The surface we are looking at belongs to an acyl-CoA thioesterase from Halobacteria. It is an exposed beta strand, with backbone groups free to pair and a mix of hydrophobic and polar side chains, flanked by the start of a helix and a neighboring strand. Covering it is a minibinder of 72 residues.

Here is the target: MHLRSRGSAAVDPRREPASRDGRKRQSETGRPRRTGVTFETTITVRYRDLDPMGHVNNAVYATYLETARTAFFREEVGIDLASADAALATLDIQFRAPIEHTGEVDVRIDVADVGDTSLTFAYELHADGELVAEAETVMVAMGPDGPVPLPDRVRAVAERHAAE

And here is the starting binder: GTREVALNLGGYKVTVLLITKEETASVRADLDGDILTVTDSDGNEYILDLKKSKTLVVENKKDGYTMTVTVQ

Folding the sequences together gives this model.
């Protein structure tokens, strides 16, 4: 059984909705508010990203998150994430507003948590100065036999970006 | 509106298709081994044991809500 911090959650629909006033899961305690350690990158919204109604296809948002993660590792750590052994264990995404035209999306990444084997990113996506989505991902460093500690280079950079 | 999220979690290709009347929405997907937990905007959790099934459909007709999870 995987040891997850949310292992207490059950599928009993009678669970009290009090856990919802934090909007769940809340990641409010795990999201730093530091502006000086935020990583930013800009992604071009291309015509092919739009659906027939002229909105960015929601499936493409995950691609924007991946593009931003790749930029973070390349620019801040000096590694190509595509060649690293890592697995995404969690995605949490909140859609706030549609992206309704080609242009640019600014993605902001904060390091929300640095675990032994895992790294949690918090994202904000902005288009035309408007917050269009928020997200959180948990990535796990992987070896041949499962999770392994974060590589030293990754840990050092991530800790500099985390709530310090 | 209609929202779709497609991603790789732990080597599985997970697609969540969300149809809702709400202007805002959220989706969370957590994979622990072969147990996928999907959490909706209201904080309800739905568990899919990938050894037993690769599809989950949740409907709430009162709210015009449908969530379809497909895993490959």
């Amino acid at each position: 059984m995987h040891l997850r911090s949310r292992g207490s959650a059950a599928v009993d629909p009678r669970r009290e909705p009090a856990s919802r006033d934090g909007r769940k899961r809340q990641s409010e305690t795990g999201r730093p508010r530091r502006t000086g350690v935020t990583f930013e990158t800009t992604i071009t919204v291309r015509y092919r990203d739009l659906d027939p109604m002229g909105h960015v296809n929601n499936a493409v948002y995950a691609t924007y998150l991946e593009t931003a993660r790749t930029a973070f590792f390349r620019e801040e750590v000096g590694i190509d994430l595509a060649s690293a052994d890592a697995a995404l264990a969690t995605l949490d995404i909140q859609f706030r507003a549609p992206i309704e035209h080609t242009g640019e999306v600014d993605v902001r990444i904060d390091v929300a948590d640095v675990g032994d084997t895992s790294l949690t990113f918090a994202y904000e996506l902005h288009a035309d100065g408007e917050l269009v989505a928020e997200a959180e991902t948990v990535m796990v460093a992987m070896g041949p036999d499962g999770p392994v500690p974060l590589p030293d280079r990754v840990r050092a950079v991530a800790e500099r970006h985390a709530a310090e | 509106g209609t929202r779709e999220v497609a991603l790789n979690l732990g080597g599985y290709k997970v697609t969540v298709l969300l149809i809702t009347k709400e202007e805002t929405a959220s989706v969370r997907a957590d994979l622990d081994g072969d147990i996928l937990t999907v959490t909706d905007s209201d904080g309800n959790e739905y568990i899919l044991d990938l050894k037993k099934s690769k599809t989950l459909v949740v409907e709430n007709k009162k709210d015009g809500y449908t969530m379809t999870v497909t895993v490959q």

The binder's third strand pairs with the target's backbone from A89 to F95. Its first strand lies across target residues A59, F95 and L91, and the loop that follows reaches target L88.

We will go through a ranked series of variants, each made from the best design so far. All the structures and changes in binding come from computational prediction, and none from the lab.

## Trial 1: Position 8

In the prediction, N to F at position 8 seems to diminish affinity sharply. The asparagine, on the binder's first strand, only grazes target L88, yet with phenylalanine the binder can no longer be placed reliably. So faint a contact does not explain so large a loss. We keep N8.

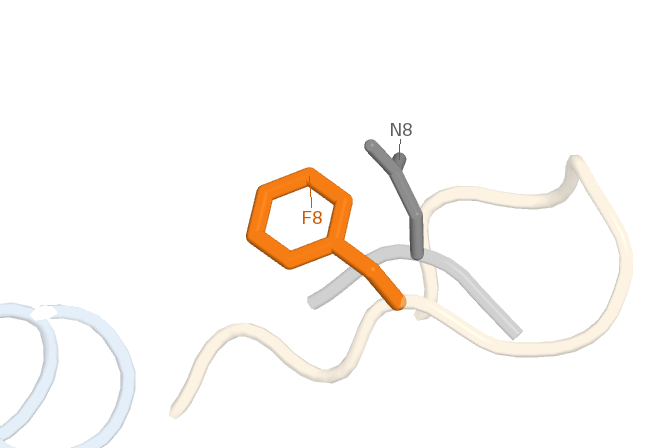
N to F at position 8, laid onto the earlier pose, with the old side chain gray and the new one orange; target residues, blue elsewhere, are too distant to draw. In every panel, a dashed line is a polar contact in that particular model; the description keeps to bonds found in a majority of the models.

## Trial 2: Position 29

We assess A to G at position 29, and the binder is predicted to fall far below the best design so far. This third-strand alanine makes a backbone hydrogen bond with target L91. Glycine could make the same bond, but no dependable binding mode emerges, perhaps because its flexibility loosens the strand. The mutation is dropped.

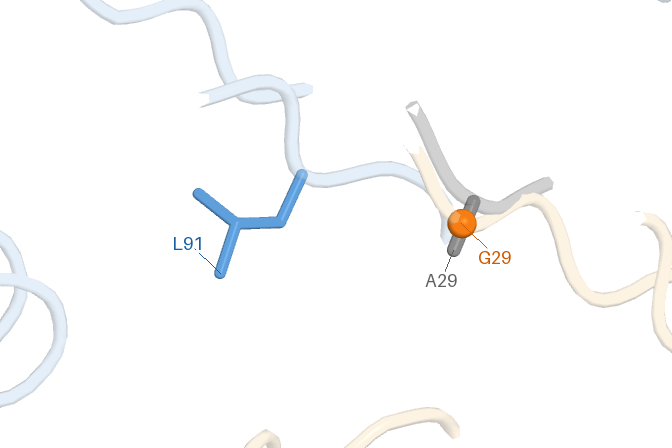
A to G at position 29, beside target L91.

## Trial 3: Position 3

With R to L at position 3 in place, the modelled binder does far worse than the best design so far. The arginine, early in the first strand, rests against target N58 and F95; with leucine, the pose becomes uncertain. A shorter, branched side chain may cover this patch poorly, even though it is hydrophobic. We leave the leucine behind.

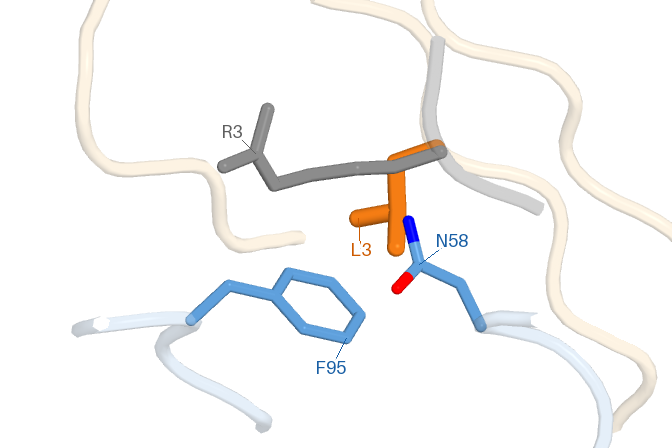
R to L at position 3, laid onto the earlier pose, with target N58 and F95.

## Trial 4: Position 25

Introduced into the binder, A to L at position 25 gives a predicted affinity that is badly compromised. The alanine opens the third strand, pairing its backbone with target F95. The leucine variant finds no convincing placement, which may mean there is little room for bulk at this end of the pairing. A25 stays.

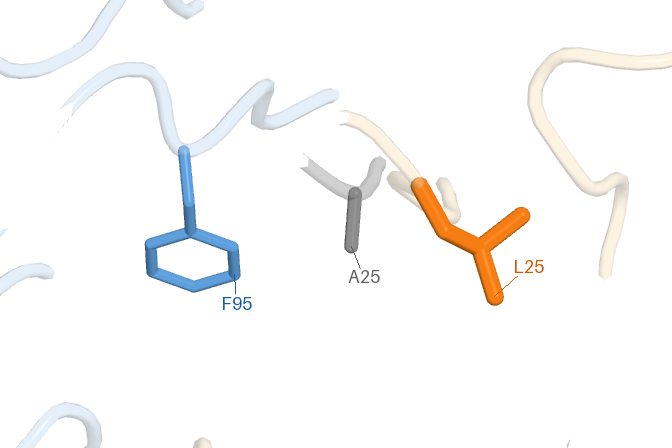
A to L at position 25, laid onto the earlier pose, with target F95.

## Trial 5: Position 4

E to R at position 4 seems to leave the computed affinity intact. The first-strand glutamate leans on target A59 and also bonds to it, backbone to backbone. Arginine gives up the packing but keeps the hydrogen bond, so the sign of the charge appears to matter little. With nothing gained, we keep E4.

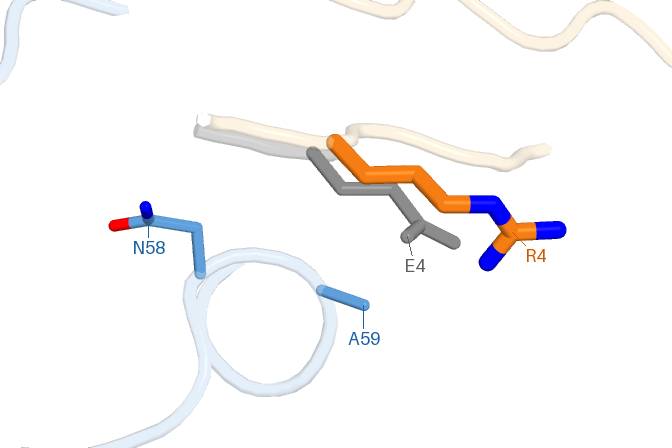
E to R at position 4, near target N58 and A59.

## Trial 6: Position 28

When we assess R to Y at position 28, the binder is predicted to underperform the best design so far by a wide margin. From the third strand, the arginine lies against target T90 and D92 and forms salt bridges with D92 and E136. Tyrosine has no positive charge to offer those carboxylates, which may be why the complex becomes poorly defined. R28 remains.

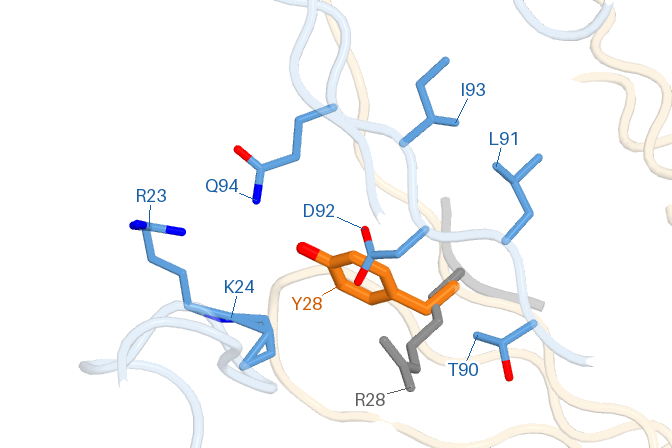
R to Y at position 28, laid onto the earlier pose, with target residues including T90, D92 and Q94.

## Trial 7: Position 29

With A to V at position 29, the binder is predicted to outperform the best design so far. The backbone hydrogen bond to target L91 persists and the pose shifts, but no new contact accounts for the gain. Valine favors beta strands more than alanine does, and glycine is a poor strand former, so a steadier strand would fit both results here. We carry V29 forward.

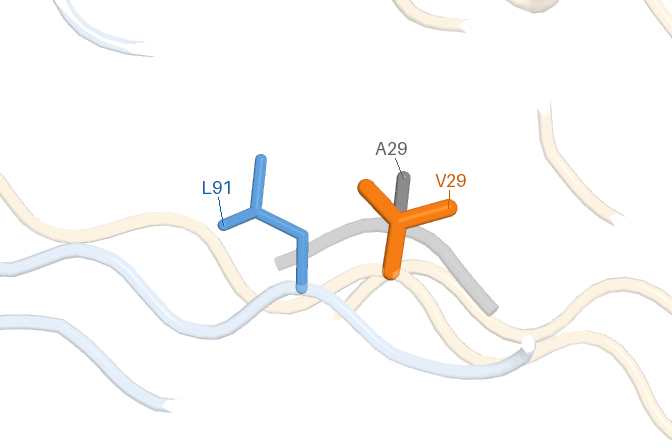
A to V at position 29, beside target L91.

## Trial 8: Position 10

Introducing G to M at position 10 improves the expected affinity. The loop glycine holds target L88 through the backbone alone. Methionine keeps that hydrogen bond and adds packing against target A87, L88, A89 and M142. The pose shifts, and binder V29 now touches the target's L91 as well. Burying more nonpolar surface probably explains the gain, and M10 joins the design.

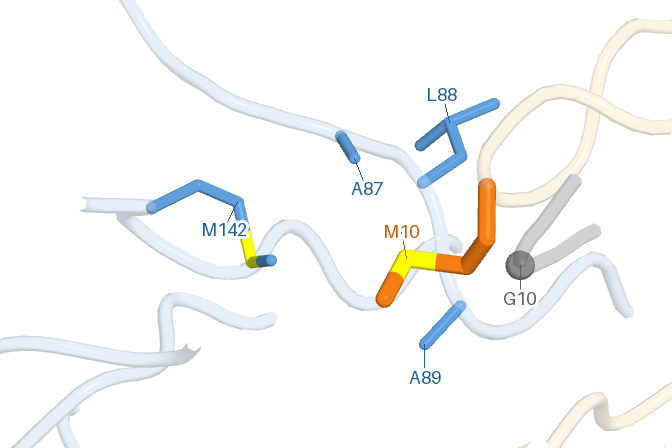
G to M at position 10, among target A87, L88, A89 and M142.

## Trial 9: Position 28

R to F at position 28 seems to cut the predicted affinity severely. Phenylalanine still meets target D92, but loses the contact with T90 and the salt bridges to D92 and E136. Nearby, binder V29 stops packing against target L91, and binder D30 loses its hydrogen bond to target T90. Both aromatic replacements thus point toward a need for positive charge. We stay with arginine.

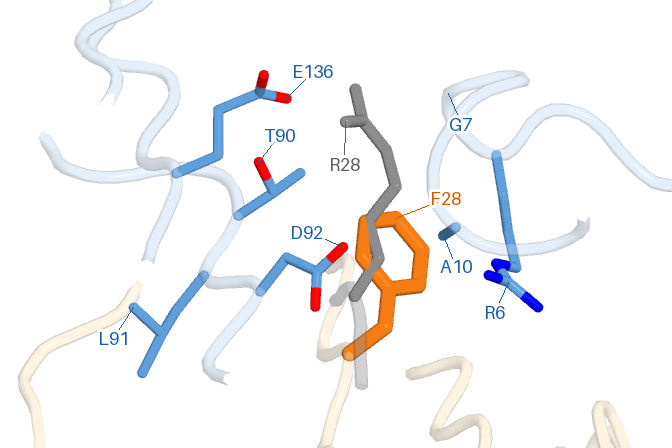
R to F at position 28, with target residues including T90, D92 and E136.

## Trial 10: Position 7

We assess L to V at position 7, and the modelled binder outperforms the best design so far. Either side chain reaches from the first strand to target L91. The pose shifts, though, and binder M10 trades its packing against target L88 for V140. The smaller, strand-favoring valine may let the binder settle more comfortably. V7 is carried forward.

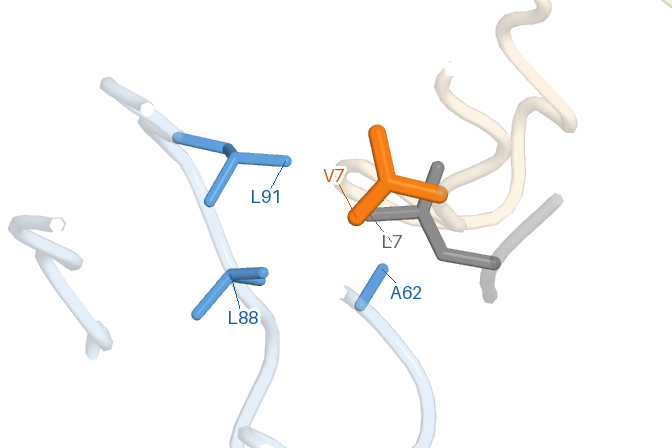
L to V at position 7, with target A62, L88 and L91.

## Trial 11: Position 31

With L to F at position 31 in place, the binder is expected to underperform the best design so far. This third-strand position keeps its backbone hydrogen bond to target A89, but the binder moves. Its M10 returns from target V140 to L88, and its V29 loses the packing against target L91. The larger ring seems to disturb the fit of other residues, so we keep L31.

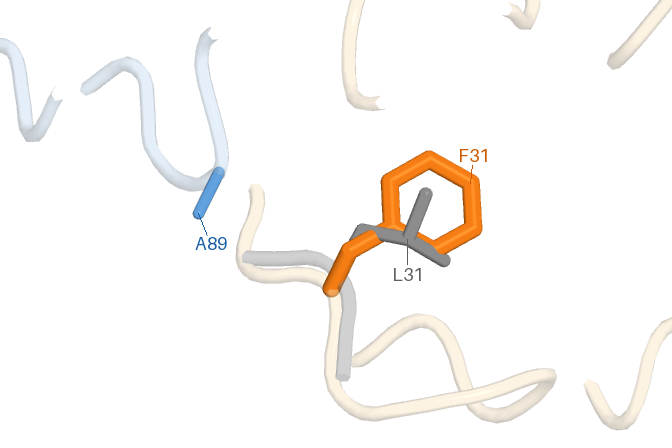
L to F at position 31, beside target A89.

## Trial 12: Position 4

Once introduced, E to F at position 4 leaves the computed affinity greatly reduced. Glutamate has its backbone bond and packing with target A59, whereas the phenylalanine variant has no trustworthy pose. Since arginine is tolerated, this site may suit a flexible, polar side chain better than a rigid ring. E4 stays.

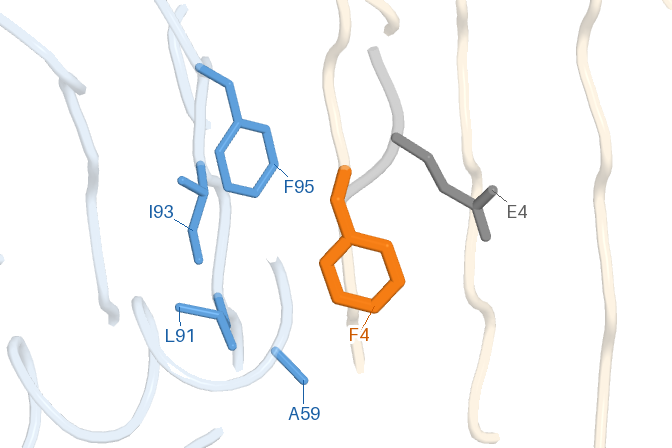
E to F at position 4, with target A59, L91, I93 and F95.

## Trial 13: Position 55

T to E at position 55 seems to leave the predicted affinity about where it is. We are now on the binder's sixth strand, where neither threonine nor glutamate makes lasting contact with the target. That plausibly explains the neutral result, although the pose does shift. We retain T55.

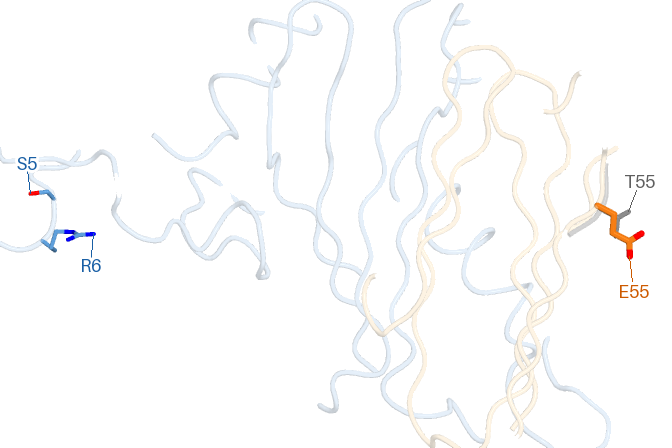
T to E at position 55, with target S5 and R6.

## Trial 14: Position 3

We assess R to Y at position 3, and the prediction puts the binder ahead of the best design so far. Arginine touches target N58 and F95; tyrosine, in a shifted pose, packs against F95 alone. An aromatic partner may suit that ring especially well. Notice that tyrosine and arginine both offer reach and a flat face, which leucine lacks. We adopt Y3.

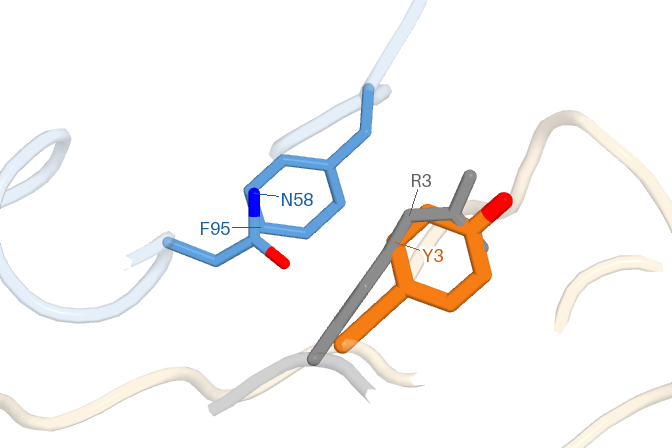
R to Y at position 3, with target N58 and F95.

## Trial 15: Position 6

With A to I at position 6, the modelled binder roughly matches the best design so far. The first-strand alanine just brushes A59 and A62 on the target's helix. Isoleucine makes fuller contact with A59, and binder L9 picks up target A89. The added packing brings no clear benefit, so A6 remains.

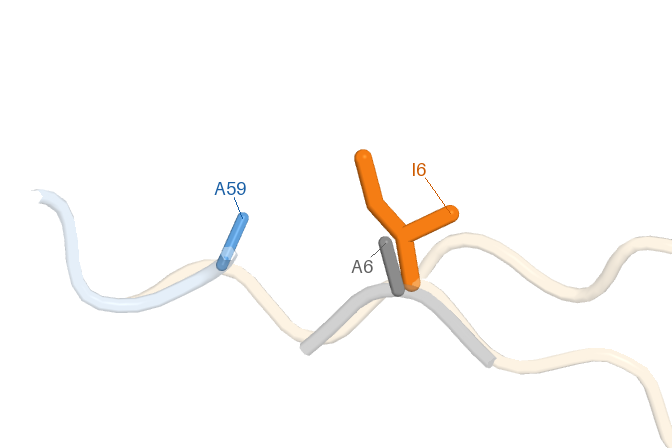
A to I at position 6, beside target A59.

## Trial 16: Position 10

Introduced into the binder, M to F at position 10 gives a predicted affinity that is conserved. By this stage, methionine contacts target A87, L88, A89, V140 and M142. Phenylalanine loses the packing against L88 but keeps the rest, including the backbone bond to that residue. The patch apparently accepts either large hydrophobic side chain. We continue with M10.

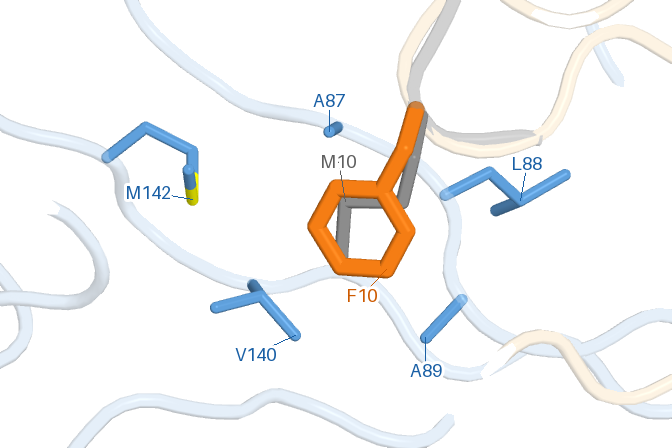
M to F at position 10, with the old binder laid onto the new pose, among target A87, L88, A89, V140 and M142.

## Trial 17: Position 29

V to W at position 29 seems to diminish the computed affinity drastically. Tryptophan keeps valine's backbone bond and packing with target L91 and also reaches I93, while binder T2 and Y3 gain contact with target N58. But binder E4, L9 and M10 lose their packing against target A59, T90 and V140, respectively. The bulky ring may be wedging those parts of the interface apart. We keep V29.

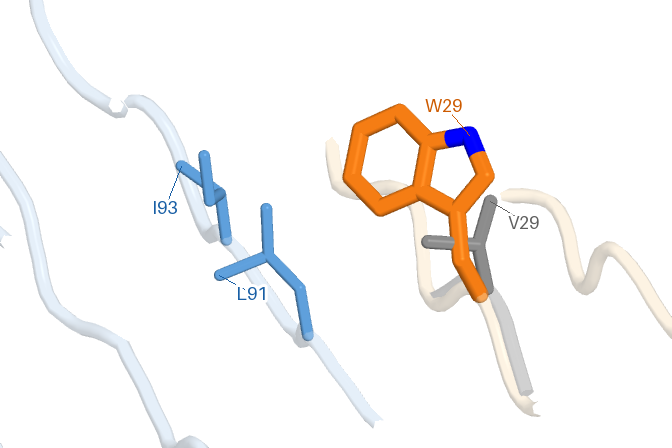
V to W at position 29, with target L91 and I93.

## Trial 18: Position 26

We assess S to Y at position 26, and the binder is predicted to perform much like the best design so far. The third-strand serine touches target Q94. Tyrosine spreads across target D92, I93 and Q94 and hydrogen-bonds to D92. The backbone of binder A25 gains a bond to target Q94, while binder D30 loses its packing against target T90. These changes may offset one another, and S26 stays.

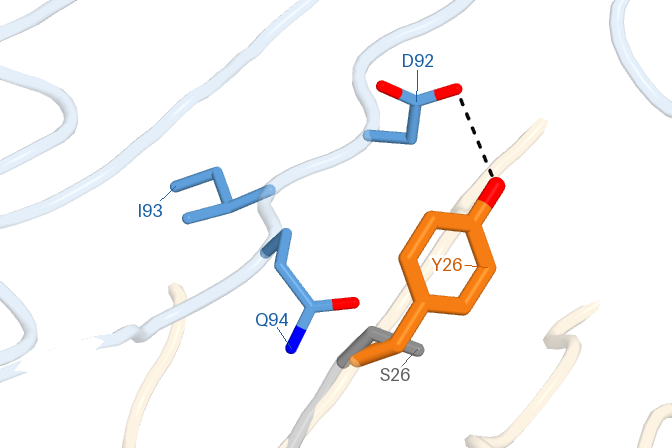
S to Y at position 26, with the old binder laid onto the new pose, beside target D92, I93 and Q94.

## What this target wants

The best design overall carries R to Y at position 3, L to V at position 7, G to M at position 10 and A to V at position 29. It ranks far above the start in predicted binding, and its interface is modelled with confidence.

Here is its sequence: GTYEVAVNLMGYKVTVLLITKEETASVRVDLDGDILTVTDSDGNEYILDLKKSKTLVVENKKDGYTMTVTVQ

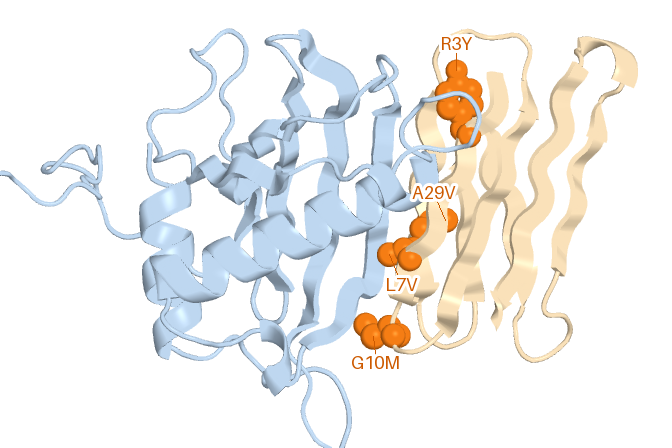
The whole final complex, with the target pale blue, the binder pale orange and the side chains that differ from the start as orange spheres.

So what do the predictions favor? The foundation is a binder strand whose positions 25, 27, 29 and 31 pair with the backbone of target F95, I93, L91 and A89. Along it, they prefer a small alanine at 25, a compact, branched valine at 29 and leucine over phenylalanine at 31. At 28 they favor arginine, whose charge complements target D92 and E136.

Beside that strand, they favor covering the target's hydrophobic surface: tyrosine at binder position 3 against F95, valine at 7 against L91, and methionine or phenylalanine at 10 against the patch around A87, A89, V140 and M142. Binder position 4 takes a flexible side chain of either charge while its backbone holds target A59.

In the binder, the predictions argue against leucine at 3 or 25, phenylalanine at 4, 8 or 31, aromatic replacements at 28, and glycine or tryptophan at 29. Larger side chains at 6 and 26 add contact without a predicted gain, so bulk is best placed where the target appears to reward it, at the hydrophobic patch facing position 10.